A lysine at the point where a helix gives way to a long loop marks the binding site on this target, a DUF1836 domain-containing protein from Vagococcus. More lysines lie before and after it, each offering a charged tip and a hydrocarbon stem. The binder is a 92-residue minibinder. All structures and outcomes described here are computed predictions, and no binding has been measured.

Target sequence: MDRQKTSWQTDLREIHLPRWSELPDIELYMDQLVTLVERYTAPFKVDQTGDSLLTSSMVNNYVKQKLIPAPQKKKYEKRHLARLIIITILKQAFDISIVQAGIKWQMETSDYRYAYDQFCTQMEDTIQLFLGAEDVVKFEIDVADLDFRPIQMATIALTSKLVTEKSLNILTHVENTQSKGEI

Starting binder: GEEEAREELEEIMDAVDDMAEEAFDKFWENGDDLTEEEDALYDELYDLYMEMWDMYEEEEDAEEVLNDPEFQAKLARFKAAYERLMELLNAK

Predicted structure:
């Protein structure tokens, strides 16, 4: 009983988003690309039995929307993989138009590889903060850092949404049991 | 023959890849400074590129691909879209 309530918290606390240097430096076909992104982003999926977070149709649309570069000879690289990881995670809380604006802003203000690693670190740190991981990780918030604020706020929103949904699922199971007993 | 057809098809696809890479890189370099015409040409170029690769990968007989009127029509449209898009992007 109590293991189920802590299981999703432990899974999230132990999430590792691969940094740029950890991404496979090989050419990927579409099905391999989608499979890897799904694997890396699985912890952000609310319903593990639901629809895939990424499809080949979505990848093609992202190319046309200039969210990711076009493939070469129908093969994709770590730069596509990294961008798709970010897009797939952010779409769990934000409309694609907001994700597009964030990517455009990042391209104007920072190196893509640095921005990717910063997102991964910020996402993990925010999860640790909200779930009270055993080894407490503190991170500094520079409220004057306007360049960092969007990524900080996005990761807070994403984490808050996931925790809310997981917490409500537990509460509704308890309430259903109590309601059944009162009939 | 069949060997000559395969060689010719591979040369065509190599040229298509070179044109696509150049156009896609140039398109990305221009970021936010793109017109509706440039966006439409990019979308068409991308679709034709992917469709030609599908045809190349699905058919083992190079002569059938080379003689397929649909492939030749896509190749012609691809070259036209490439030339127009590069003209517009190089003028920036």

That lysine is the target's Lys66, and it contacts Phe27, Trp28, Leu34 and Asp39 of the starting binder. The binder's first two helices and their connecting loop also lay aromatic rings along the target from Val63 to Lys74, and pair acidic side chains with its Lys64, Lys73, Lys74 and Lys104.

## Mutant 1: W28F and Y46I

Together, W28F and Y46I come out far behind the starting design in the prediction. The binder's Trp28, in helix 1, lies against target residues Lys66 through Pro69 and Met107. Its Tyr46, in helix 2, hydrogen-bonds to the target's Asn60 and touches Val63, Lys64, Ala70 and Pro71. The mutant cannot be placed reliably, plausibly because two broad contact surfaces shrink at once.

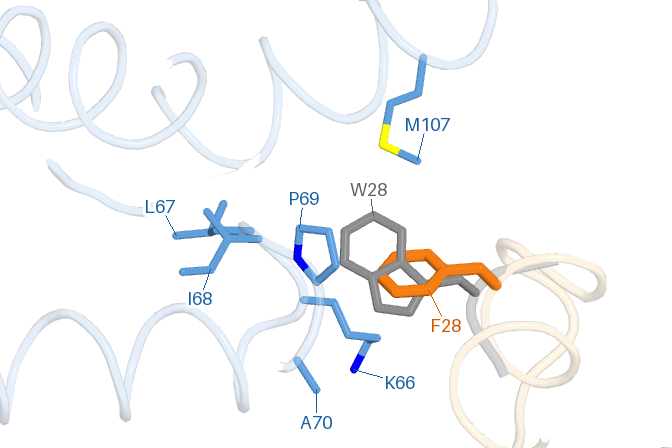
W28F laid onto the starting pose, with the old side chain gray, the new one orange, and target residues Lys66 to Ala70 and Met107 blue. Here and below, any dashes link polar atoms that lie close in one sampled model; the description keeps to bonds found in a majority of the models.

## Mutant 2: D32F

D32F brings a predicted gain and becomes the current lead. In the binder's loop, Asp32 forms a salt bridge with the target's Lys104, whereas phenylalanine rests against both Lys104 and Lys66. Packing on the lysine stems seems to outweigh the loss of that ion pair and of a hydrogen bond from binder Glu21 to target Gln72.

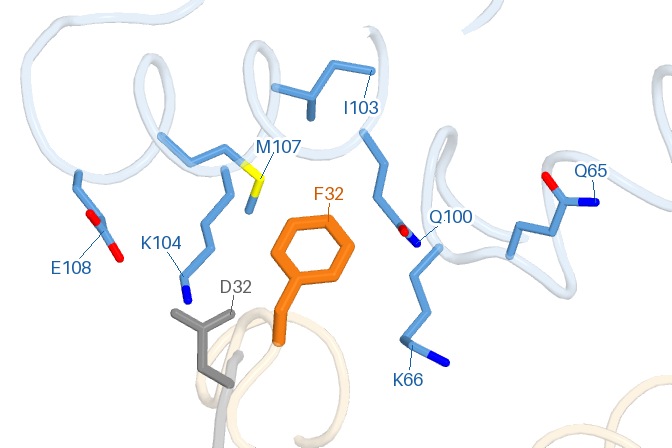
D32F among target residues including Lys66, Gln100, Ile103, Lys104 and Met107.

## Mutant 3: F32V and D39I

Pairing F32V with D39I produces a large predicted loss against the current lead. Valine replaces the binder's loop ring, and isoleucine removes the helix 2 carboxylate that pairs with the target's Lys66. Both mutations alter partners of that lysine, which may explain why no dependable binding geometry emerges.

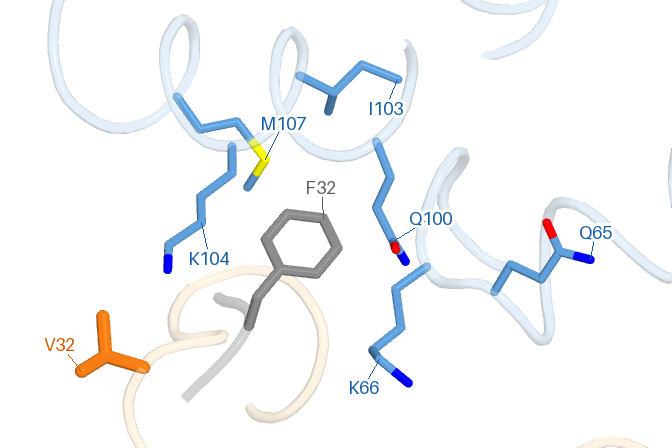
F32V overlaid on the lead's pose, near target Lys66, Gln100, Ile103 and Lys104.

## Mutant 4: D47W

With D47W alone, the prediction falls far behind the current lead. Asp47, on the binder's second helix, makes a salt bridge with the target's Lys64. The mutant's placement is uncertain, so the cause could be the missing charge, the bulk of the indole, or both.

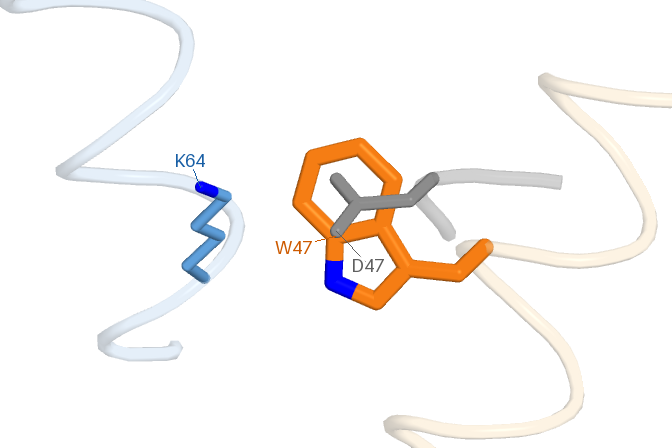
D47W beside the target's Lys64.

## Mutant 5: F32L and M50D

F32L with M50D gives a predicted loss, and the lead is unchanged. The binder's Leu32 keeps no consistent hold on the target, while Asp50 exchanges methionine's packing on target Pro71 and Lys74 for a salt bridge to Lys74. The binder's Glu57 loses its own bridge to that lysine, and its Tyr42 and Tyr46 part from target Val63 and Pro71, respectively. New polar links from binder Asp14 and Asp17 to target Lys73 apparently do not repay the lost packing.

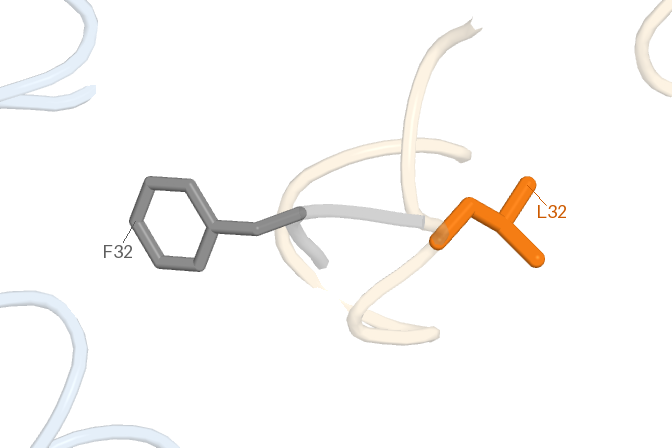
F32L with the earlier binder laid onto the new pose and no target residue near enough to draw.

## Mutant 6: G31P and D43K

The combination of G31P and D43K comes out ahead in the prediction, and both join Phe32 in the current lead. Where the binder's Gly31 only grazes target Lys66, proline sits against Lys66 and Met107 and may also stiffen the loop. Binder Lys43 lies against target Lys64 just as aspartate does, despite the reversed charge. The added contacts belong to proline, but neither mutation is tested alone.

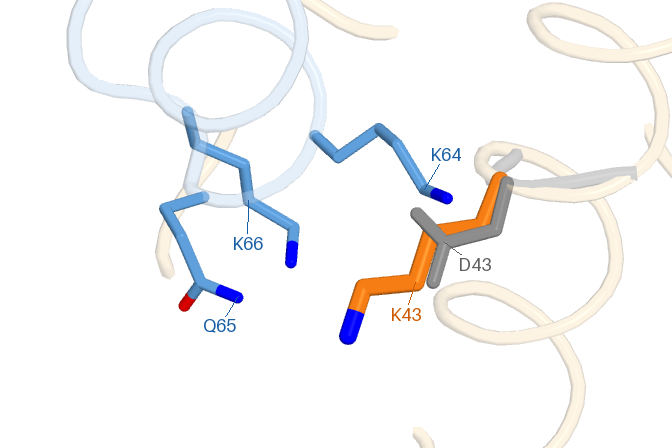
D43K next to target Lys64, Gln65 and Lys66.

## Mutant 7: W28M and Y46M

A large predicted loss follows from W28M and Y46M. The binder shifts on the target: its residue 28 leaves the target's long loop and touches Lys104 and Met107, while its residue 46 retains only target Val63 and loses the hydrogen bond to Asn60. As in mutant 1, hydrophobic character alone seems a poor substitute for this pair of broad rings.

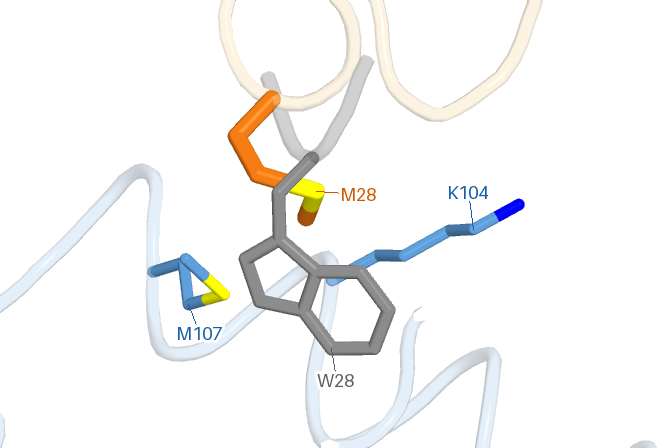
W28M near target Lys104 and Met107, with the earlier binder laid onto the new pose.

## Mutant 8: F32L and W53F

F32L plus W53F lands far behind the current lead in the prediction. In that lead, the binder's Phe32 nestles against Gln100, Ile103 and Lys104 on a target helix, and leucine again finds no lasting partner. Binder Phe53 preserves tryptophan's contacts with target Lys73 and Lys74. The contacts therefore point toward position 32, although a cost at position 53 cannot be excluded.

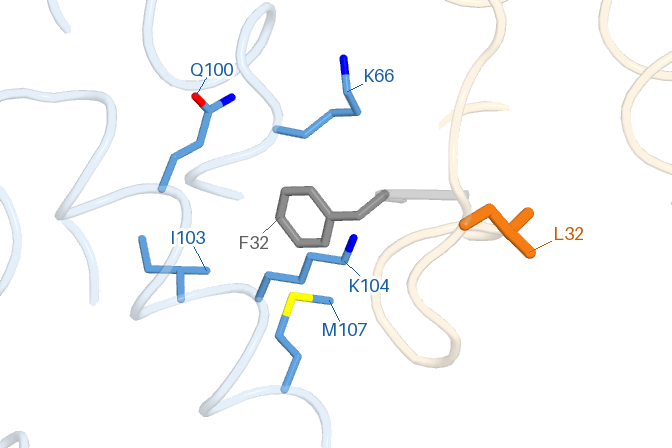
F32L with target Lys66, Gln100, Ile103, Lys104 and Met107.

## Mutant 9: E21T

E21T leaves the prediction essentially level and is not kept. Glu21, in the binder's first helix, leans on the target's Gln72, which the shorter threonine scarcely reaches. This contact appears to contribute little.

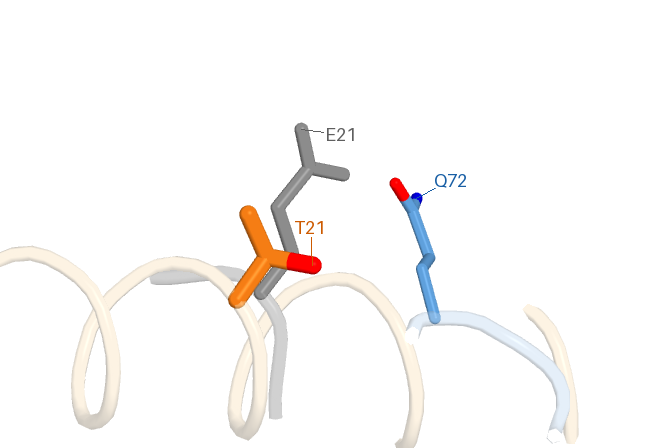
E21T beside the target's Gln72.

## Mutant 10: M52L

M52L yields neither a predicted gain nor a loss, so methionine stays. Neither side chain engages the target consistently from this position in the binder's second helix, which fits a neutral result for a conservative exchange.

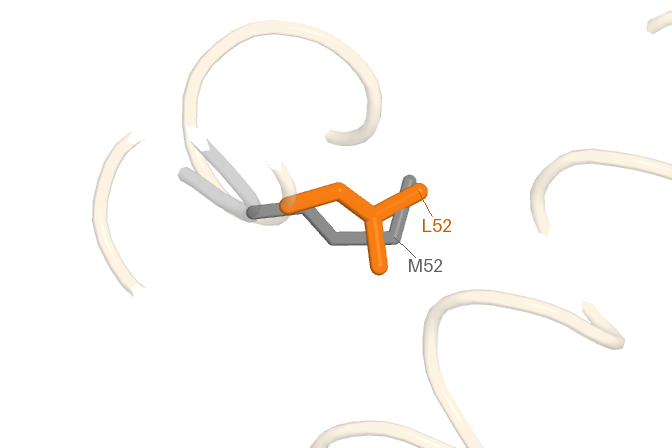
M52L, with no target residue close enough to be shown.

## Mutant 11: F24Y and D54I

The mutant carrying F24Y and D54I suffers a large predicted loss. In the current lead, binder Phe24 covers target Ala70, and binder Asp54 pairs with target Lys74. A hydroxyl may be unwelcome at the nonpolar contact, and isoleucine cannot form the salt bridge. With no trustworthy model of the mutant complex, both explanations remain open.

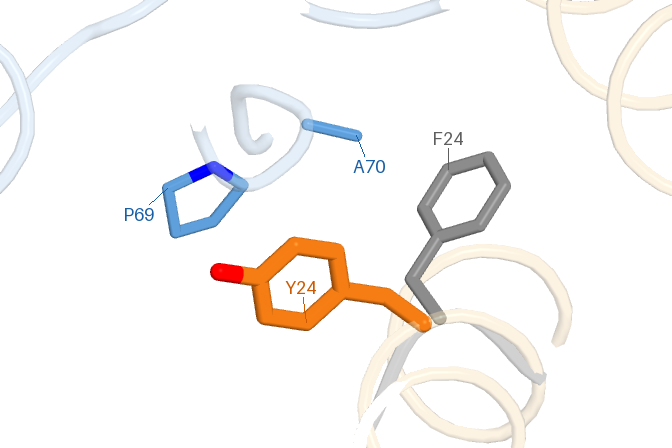
F24Y superimposed on the lead's pose, by target Pro69 and Ala70.

## Mutant 12: D17W

D17W puts the design far behind the current lead in the prediction. Asp17, in the binder's first helix, touches target Lys73, and tryptophan touches both Gln72 and Lys73. The contacts do not explain the loss, though removing a negative charge beside a lysine may contribute.

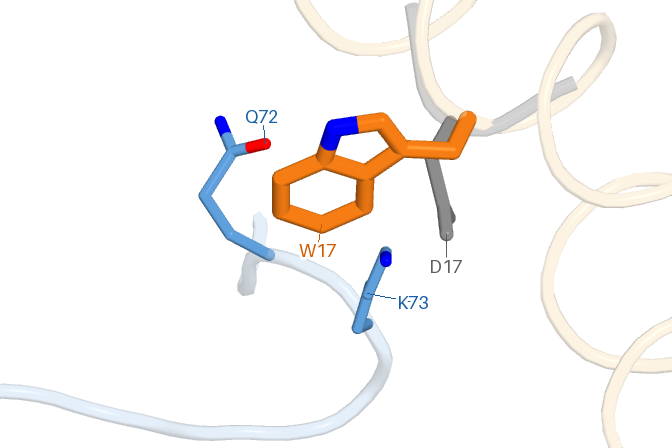
D17W alongside target Gln72 and Lys73.

## Mutant 13: E57D

After E57D, the prediction is about even with the current lead, which retains glutamate. The shorter acid in helix 2 still bridges to target Lys74, and binder Asp17 gains a salt bridge with target Lys73. Either length of acid seems to serve at position 57.

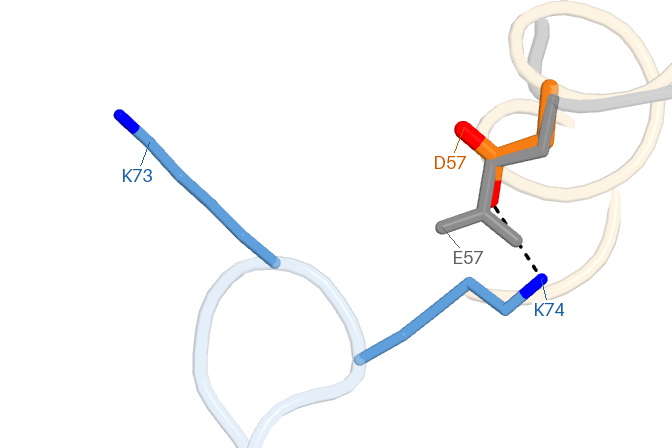
E57D with target Lys73 and Lys74.

## Mutant 14: F27V and W53Y

F27V and W53Y together deliver a large predicted gain, and both enter the current lead. The binder's Val27 largely gives up phenylalanine's contact with target Lys66, while its Tyr42 now reaches that lysine and its Trp28 picks up target Leu67. Binder Tyr53 lies along target Lys73 and Lys74, as tryptophan does. A smaller residue 27 may let nearby rings settle, and tyrosine may suit the charged surroundings of position 53, but their shares cannot be separated.

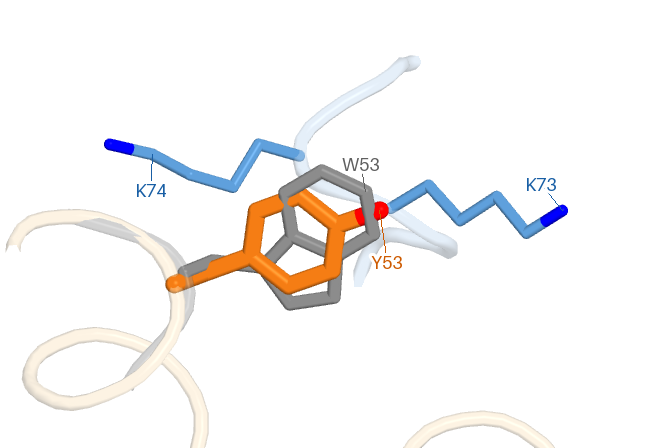
W53Y against target Lys73 and Lys74.

## Mutant 15: D47E

D47E roughly ties with the current lead in the prediction and is not carried forward. The binder's Glu47 preserves the salt bridge to target Lys64 and adds packing against it. Set beside D47W, this suggests that the position accepts extra length when the carboxylate remains.

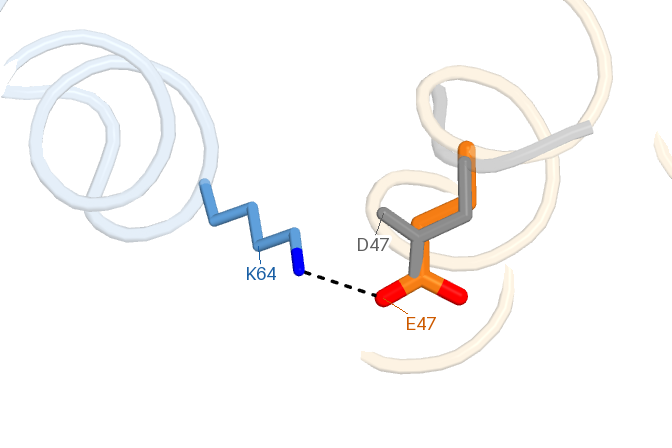
D47E beside the target's Lys64.

## The resulting design

The best design of the series is mutant 14, which comes out far ahead of the start in the prediction. It carries F27V, G31P, D32F, D43K and W53Y.

Final binder: GEEEAREELEEIMDAVDDMAEEAFDKVWENPFDLTEEEDALYKELYDLYMEMYDMYEEEEDAEEVLNDPEFQAKLARFKAAYERLMELLNAK

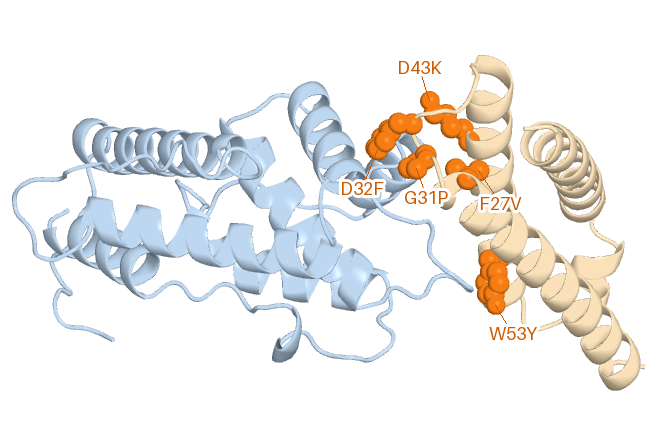
The whole final complex, with the target pale blue, the binder pale orange, and side chains that differ from the start as orange spheres.

## What the target asks of a binder

The predictions favor aromatic rings spread over the target's long loop and lysine stems. The binder's Trp28 and Tyr46 make the broadest contacts, supported by Phe24, Tyr42 and Met50. Phenylalanine is favored over aspartate at binder position 32, where it ends up against the target helix bearing Lys104. Binder Pro31 with Lys43, and Val27 with Tyr53, are favored as pairs.

Around this packing, the predicted interface sets binder acids against target lysines: Asp17 near Lys73, Asp39 with Lys66, Asp47 with Lys64, and Asp54 and Glu57 with Lys74. Either acid serves at binder positions 47 and 57, and positions 21 and 52 tolerate the substitutions tried.

The predictions argue most directly against tryptophan in place of the binder's Asp17 or Asp47. On the evidence of double mutants only, they also disfavor replacing Trp28 and Tyr46 with smaller side chains, putting an aliphatic residue at 32, introducing isoleucine at 39 or 54, placing aspartate at 50, and adding a hydroxyl to Phe24.